# Reading a nanobody interface on an E2/UBC family protein

The surface this nanobody covers is a patch of strands and flanking loops, where aromatic and aliphatic side chains lie beside polar ones. It belongs to the target, an E2/UBC family protein from Alphaproteobacteria.

Target sequence: MTIGSISLPSGWSRAATSIRFLVPTGYPFAAPECFWADNDLMLEGGRMPCNAGNNNIIPETAEPGLWFSWHVQAWNPNRDTLSSWMNTIADRLRRLQ

Starting nanobody: QVQLVETGGGLVQAGGSLRLSCAASGSTSSLFIMGWFRQAPGKEREFVATILRRSGSTYYADSVKGRFTISRDNGKNMVYLQMHSLKPEDTAIYYCAADEMYRLATSDDYAYWGQGTQVTVSS

Predicted structure:
Amino acid sequence: MTIGSISLPSGWSRAATSIRFLVPTGYPFAAPECFWADNDLMLEGGRMPCNAGNNNIIPETAEPGLWFSWHVQAWNPNRDTLSSWMNTIADRLRRLQ
Amino acid sequence: QVQLVETGGGLVQAGGSLRLSCAASGSTSSLFIMGWFRQAPGKEREFVATILRRSGSTYYADSVKGRFTISRDNGKNMVYLQMHSLKPEDTAIYYCAADEMYRLATSDDYAYWGQGTQVTVSS
């Protein structure tokens, strides 16, 4: 389980969120395909983001999180890294969807 | 929305092999995770194996590691459980389960369930 932090644009209920994700067993040949943000994160007005669900228990913890389905469209194991994955998470969270 | 149908159960001698299949139909493009659970008479339903549909990453209960293999064929909307070195303790109804979100392997709160298929392992 890896932990990070991301600043959020206007349109979210918070200015920043913690990020957690699993590193798949076959990394880098297997790509990450989901992540968790803070459980109480919402779009402005209390809307739930797309392809997401809250109260999802984060693996290796007893803590709930806001789960997102997200993946790199064309993952390249010779080029993509966990840092590039974090940039992709940031790209998801710039979308107010 | 999503229907799951298990096949492949039956009677097999201890040490034998059996392959279970789960066919998914309906709104299957949104499924994130699929897996197998089992329930023996008088016992709680227990986790057997799960697979993430996109990556194929797998997770197994300790009691079946090295003997069972979960796999999927996304083109056919199928998930399989190949069982080897079967023991009488593997006797149970085996259920296919699926969800649109990640679920803990030990949780039985998956959104979709099949009706189950009986596996009986005789000594």

All structures and outcomes here are computed, so every statement about binding is a prediction. Numbering is sequential along each chain and follows no antibody scheme. Each candidate carries substitutions in the binder and is compared with the parent sequence, the best design so far.

## p.Phe32Tyr

Problem: What does adding a hydroxyl with p.Phe32Tyr do in CDR1?

Solution: It is predicted to weaken binding. The binder's Phe32 rests against target Glu33, Cys34 and Trp67, whereas the tyrosine candidate has no reliable pose. The site may not accommodate a polar tip.

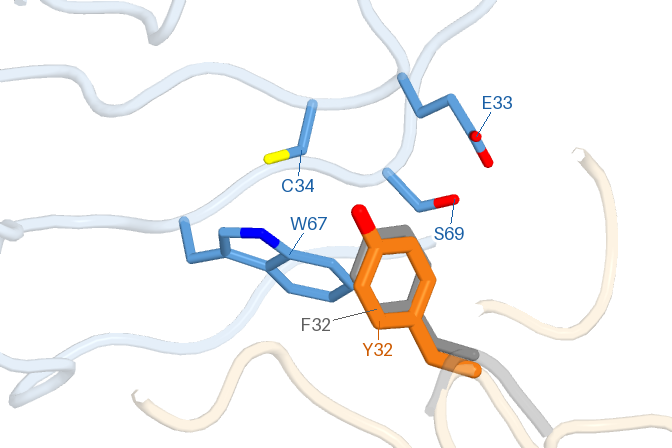
p.Phe32Tyr near target Glu33, Cys34 and Trp67, with the old side chain gray, the new one orange and target residues blue. Here and below, any dashes link polar atoms that lie close in one sampled model; a bond that most other predictions lack is treated as absent in the text.

## p.Phe32Val

Problem: How does the smaller side chain of p.Phe32Val fare?

Solution: The candidate ranks lower, and its placement is uncertain. Valine is nonpolar but probably too short to replace the ring against target Cys34 and Trp67.

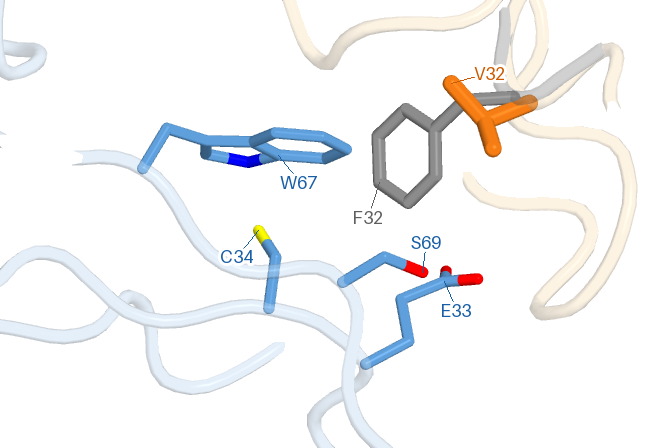
p.Phe32Val, laid onto the parent's pose, near target Cys34 and Trp67.

## p.Met101Trp

Problem: What follows from the added bulk of p.Met101Trp in CDR3?

Solution: The calculation disfavors it. The binder's Met101 lies against target Trp67, but with tryptophan no dependable complex emerges. A rigid indole may not fit where a flexible chain does.

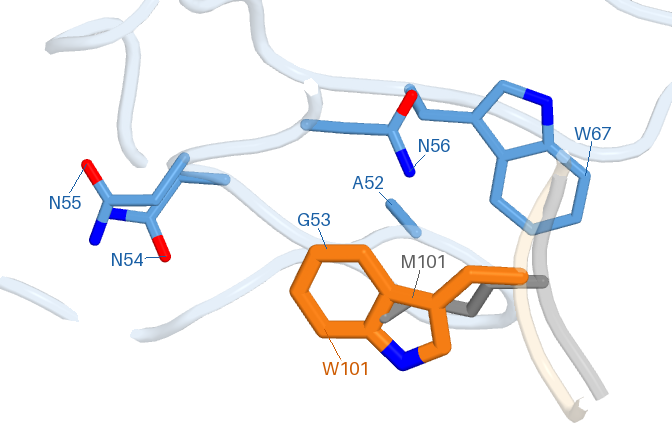
p.Met101Trp near target Gly53, Asn56 and Trp67.

## p.Phe32Leu + p.Ser57Leu

Problem: What happens with leucines in CDR1 and CDR2, p.Phe32Leu + p.Ser57Leu?

Solution: Predicted binding weakens. The binder gives up its Phe32 ring along with Ser57, which only grazes target Pro24 and Glu33. The pose is unresolved, and neither substitution can be blamed separately.

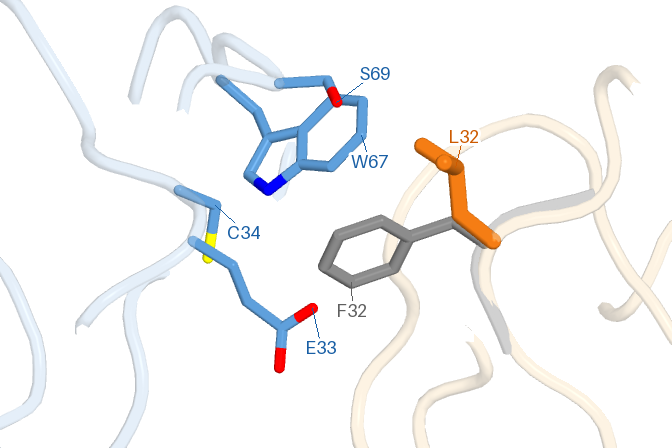
p.Phe32Leu, laid onto the parent's pose, near target Glu33, Cys34 and Trp67.

## p.Met101Lys

Problem: How does a positive charge, p.Met101Lys, compare?

Solution: It ranks lower, without a trustworthy pose. Lysine is flexible like methionine, but its charge may be costly to bury beside target Trp67.

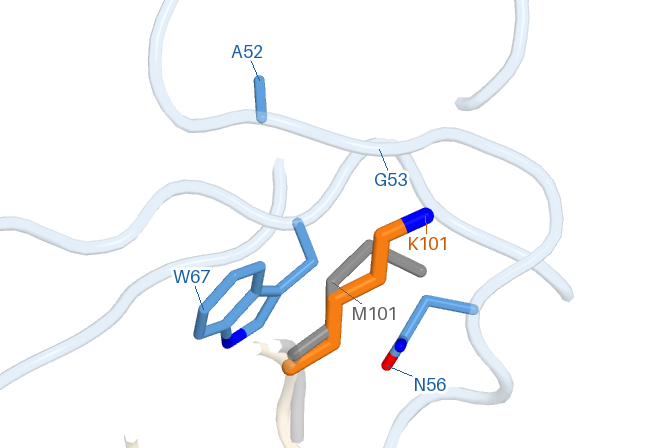
p.Met101Lys near target Gly53, Asn56 and Trp67.

## p.Phe32Asn + p.Ser57Trp

Problem: Where does p.Phe32Asn + p.Ser57Trp rank?

Solution: Below the parent sequence, with no settled placement. Asparagine could leave target Trp67 poorly covered, and tryptophan could crowd target Pro24 and Glu33. Either might be responsible.

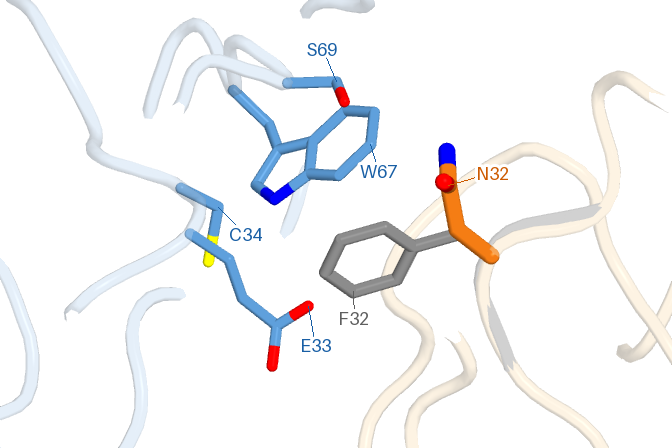
p.Phe32Asn, laid onto the parent's pose, near target Glu33, Cys34 and Trp67.

## p.Phe32His + p.Leu104Arg

Problem: What is the effect of p.Phe32His + p.Leu104Arg, in CDR1 and CDR3?

Solution: The pair is disfavored. The binder's Leu104 normally touches target Ile57 and Pro59, so both substitutions put polar groups against largely nonpolar surfaces. That may explain why the model cannot place this candidate reliably.

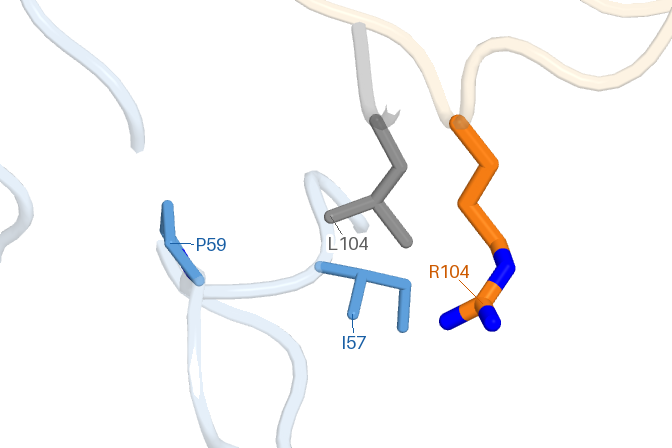
p.Leu104Arg, laid onto the parent's pose, near target Ile57 and Pro59.

## p.Phe32Ile

Problem: What about a branched hydrocarbon, p.Phe32Ile?

Solution: Binding is predicted to weaken, and the pose is doubtful. Taken with valine and tyrosine, this suggests that the surface around target Trp67 prefers a flat, wholly nonpolar ring.

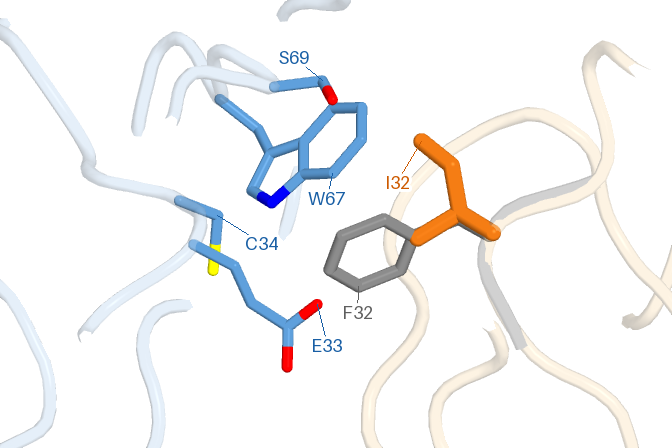
p.Phe32Ile, laid onto the parent's pose, near target Cys34 and Trp67.

## p.Arg54Tyr

Problem: What does exchanging charge for a ring, p.Arg54Tyr, do in CDR2?

Solution: It is predicted to strengthen binding, and the candidate becomes the parent sequence. The binder's Arg54 leans on target His71. Tyr54 keeps that contact, adds packing against target Glu33 and hydrogen-bonds to it through the backbone, as binder Ser55 now does too. The ring may help seat the loop around this glutamate.

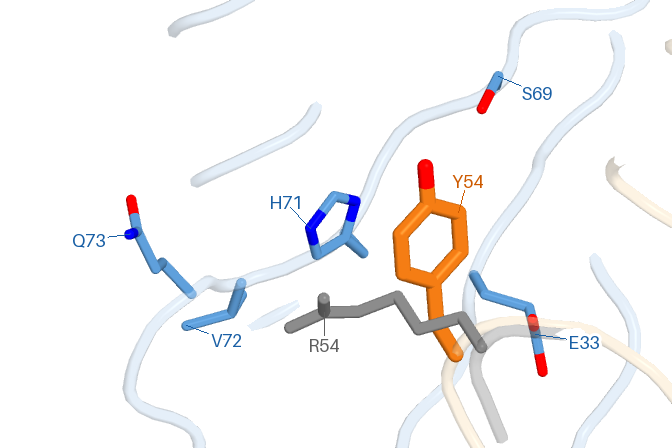
p.Arg54Tyr near target Glu33 and His71.

## p.Phe32Tyr with Tyr54 present

Problem: How does p.Phe32Tyr fare in this new background?

Solution: It ranks far lower. The parent's Phe32 packing against target Glu33, Cys34 and Trp67 again gives way to an uncertain pose, so the altered CDR2 apparently does not make the hydroxyl tolerable.

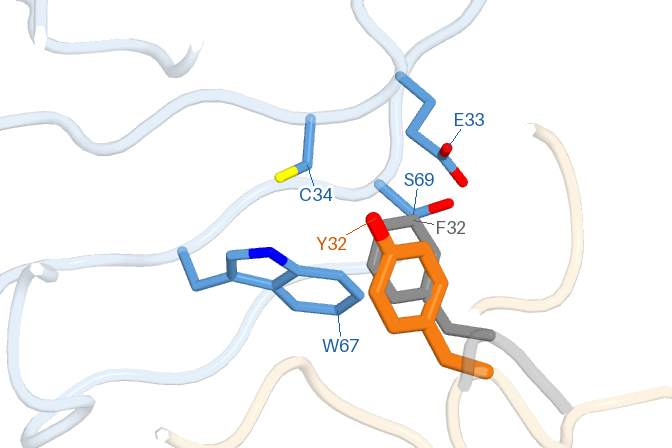
p.Phe32Tyr near target Glu33, Cys34 and Trp67.

## p.Ile33Thr + p.Tyr102Phe

Problem: What comes of p.Ile33Thr + p.Tyr102Phe, in CDR1 and CDR3?

Solution: The calculation favors the pair, and both carry forward. Binder position 33 makes no persistent target contact before or after. Like the tyrosine, binder Phe102 sits against target Leu22, Trp36, Pro59 and Trp67, with a backbone hydrogen bond to Asn56. Binder Leu104 loses touch with target Pro59. Shedding a hydroxyl may suit this nonpolar site, but the contacts do not explain the gain, and neither substitution is isolated.

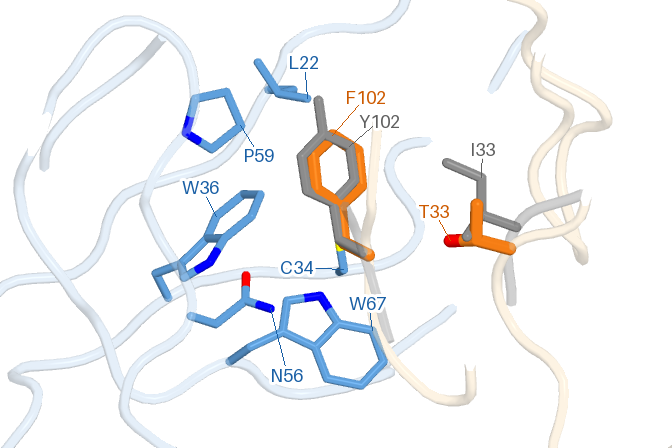
p.Ile33Thr + p.Tyr102Phe, with target Leu22, Trp36, Pro59 and Trp67.

## p.Arg103Leu

Problem: Does p.Arg103Leu, in CDR3, move the prediction?

Solution: Yes, the candidate ranks lower. Arginine and leucine each only brush target Asn56, so the contacts offer no explanation.

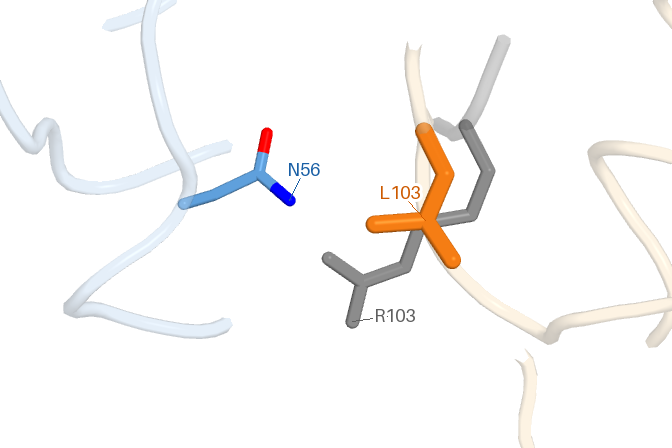
p.Arg103Leu near target Asn56.

## p.Phe102Ser

Problem: What does a small polar residue, p.Phe102Ser, do?

Solution: Predicted binding weakens greatly, and no credible pose remains. Serine probably cannot fill the space that the binder's ring occupies among target Leu22, Trp36, Pro59 and Trp67.

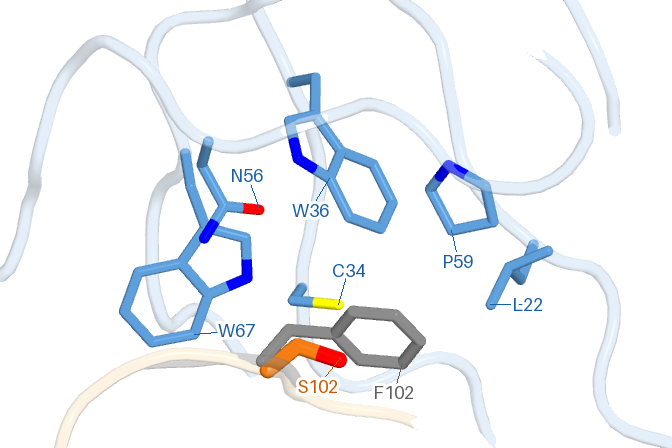
p.Phe102Ser, laid onto the parent's pose, near target Leu22, Trp36, Pro59 and Trp67.

## p.Ser55Arg + p.Tyr59Phe

Problem: How does the CDR2 pair p.Ser55Arg + p.Tyr59Phe compare?

Solution: It ranks higher and becomes the parent sequence. Binder Arg55 gives up serine's side-chain hydrogen bond to target Glu33 but keeps the backbone one. It also packs against target Ala31, Glu33 and His71 and hydrogen-bonds to the backbone of Val72 and Gln73. Binder Phe59 settles against target Leu22, which tyrosine only skims.

Nearby, binder Gly56 and Ser57 gain hydrogen bonds to target Glu33, while binder Met101 loses contact with target Asn56. A positive charge near the glutamate and better nonpolar packing could both contribute.

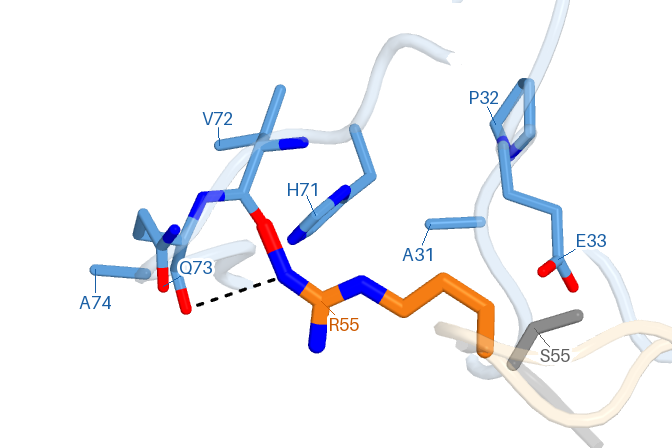
p.Ser55Arg near target Ala31, Glu33, His71, Val72 and Gln73.

## p.Tyr54Arg + p.Phe102Trp

Problem: What results from p.Tyr54Arg + p.Phe102Trp, a reversion and a larger ring?

Solution: The calculation strongly disfavors it and finds no convincing pose. The reversion removes the tyrosine beside target Glu33 and His71, undoing an earlier predicted gain. Tryptophan may also overfill the site at target Trp36, though its share is unknown.

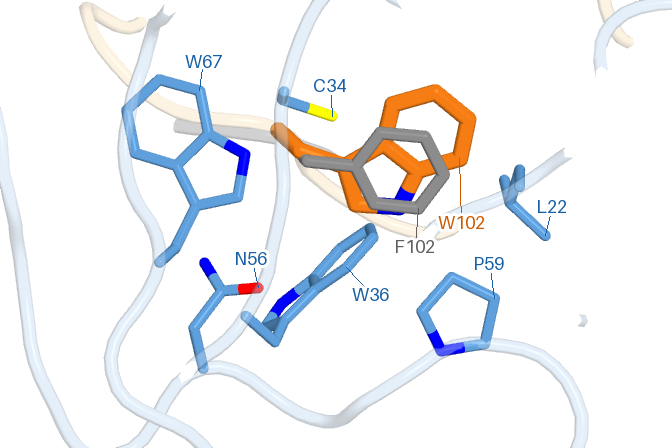
p.Phe102Trp near target Leu22, Trp36, Pro59 and Trp67.

## p.Ser57Asn

Problem: What does an amide in CDR2, p.Ser57Asn, change?

Solution: It is predicted to strengthen binding and is retained. Binder Asn57 preserves serine's backbone and side-chain hydrogen bonds to target Glu33. It adds packing against target Pro24 and Glu33 and a hydrogen bond to the backbone of Ala31. The amide's longer reach seems to outweigh binder Tyr54's lost packing against that glutamate.

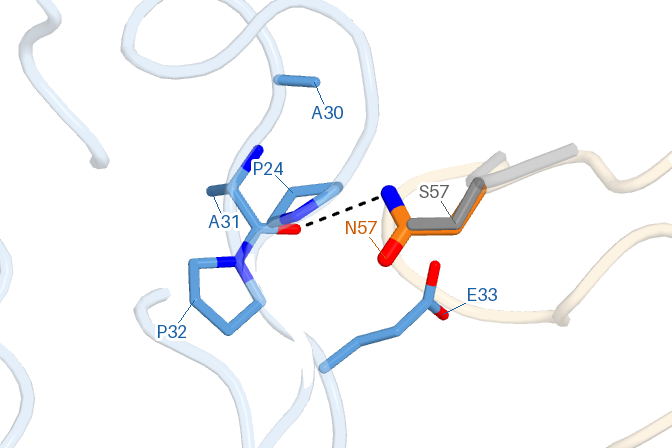
p.Ser57Asn near target Pro24, Ala31 and Glu33.

## p.Arg53Asp + p.Tyr54Phe

Problem: How do the CDR2 neighbors p.Arg53Asp + p.Tyr54Phe fare?

Solution: They rank far lower, with no dependable placement. In the parent sequence, both binder residues hydrogen-bond through their backbones to target Glu33, and Tyr54 touches target His71. Aspartate may repel the glutamate, but the missing hydroxyl could matter too.

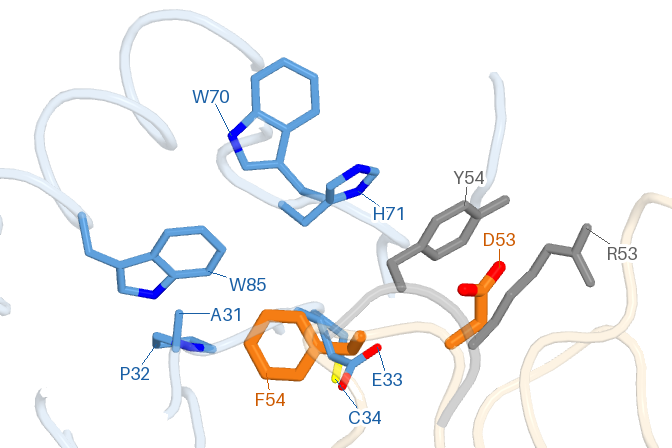
p.Arg53Asp + p.Tyr54Phe, laid onto the parent's pose, near target Glu33 and His71.

## What this target wants from a binder

The best design carries p.Ile33Thr + p.Arg54Tyr + p.Ser55Arg + p.Ser57Asn + p.Tyr59Phe + p.Tyr102Phe. It ranks far above the start, and its interface is modelled with confidence.

Final nanobody: QVQLVETGGGLVQAGGSLRLSCAASGSTSSLFTMGWFRQAPGKEREFVATILRYRGNTFYADSVKGRFTISRDNGKNMVYLQMHSLKPEDTAIYYCAADEMFRLATSDDYAYWGQGTQVTVSS

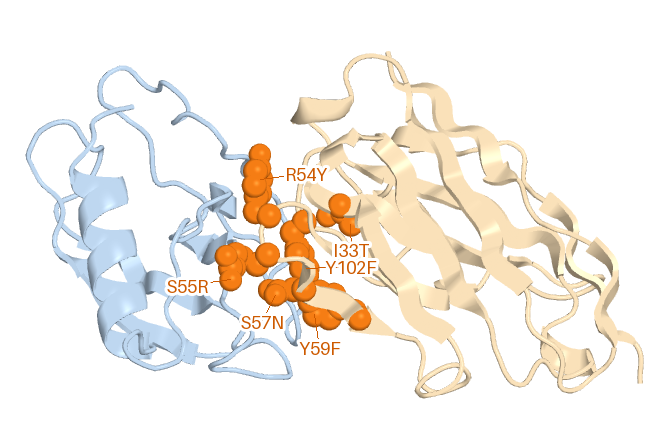
The final complex, with the target pale blue, the binder pale orange and side chains that differ from the start as orange spheres.

The predictions favor nonpolar side chains around target Trp67: phenylalanine at binder positions 32 and 102, and flexible, uncharged methionine at 101. Binder Phe59 extends this cover at target Leu22, although it is tested only in a pair.

Around target Glu33, they favor a CDR2 that offers backbone hydrogen bonds from binder positions 53 through 57. Tyrosine at 54 rests on target His71, and asparagine at 57 reaches the target's Ala31 backbone. Arginine at 55, also introduced in a pair, lies along the glutamate.

The calculation argues against tyrosine or aliphatic replacements at binder position 32, tryptophan or lysine at 101, serine at 102 and leucine at 103. On evidence from paired substitutions alone, it also suggests avoiding tryptophan at 102 and an acidic side chain at 53.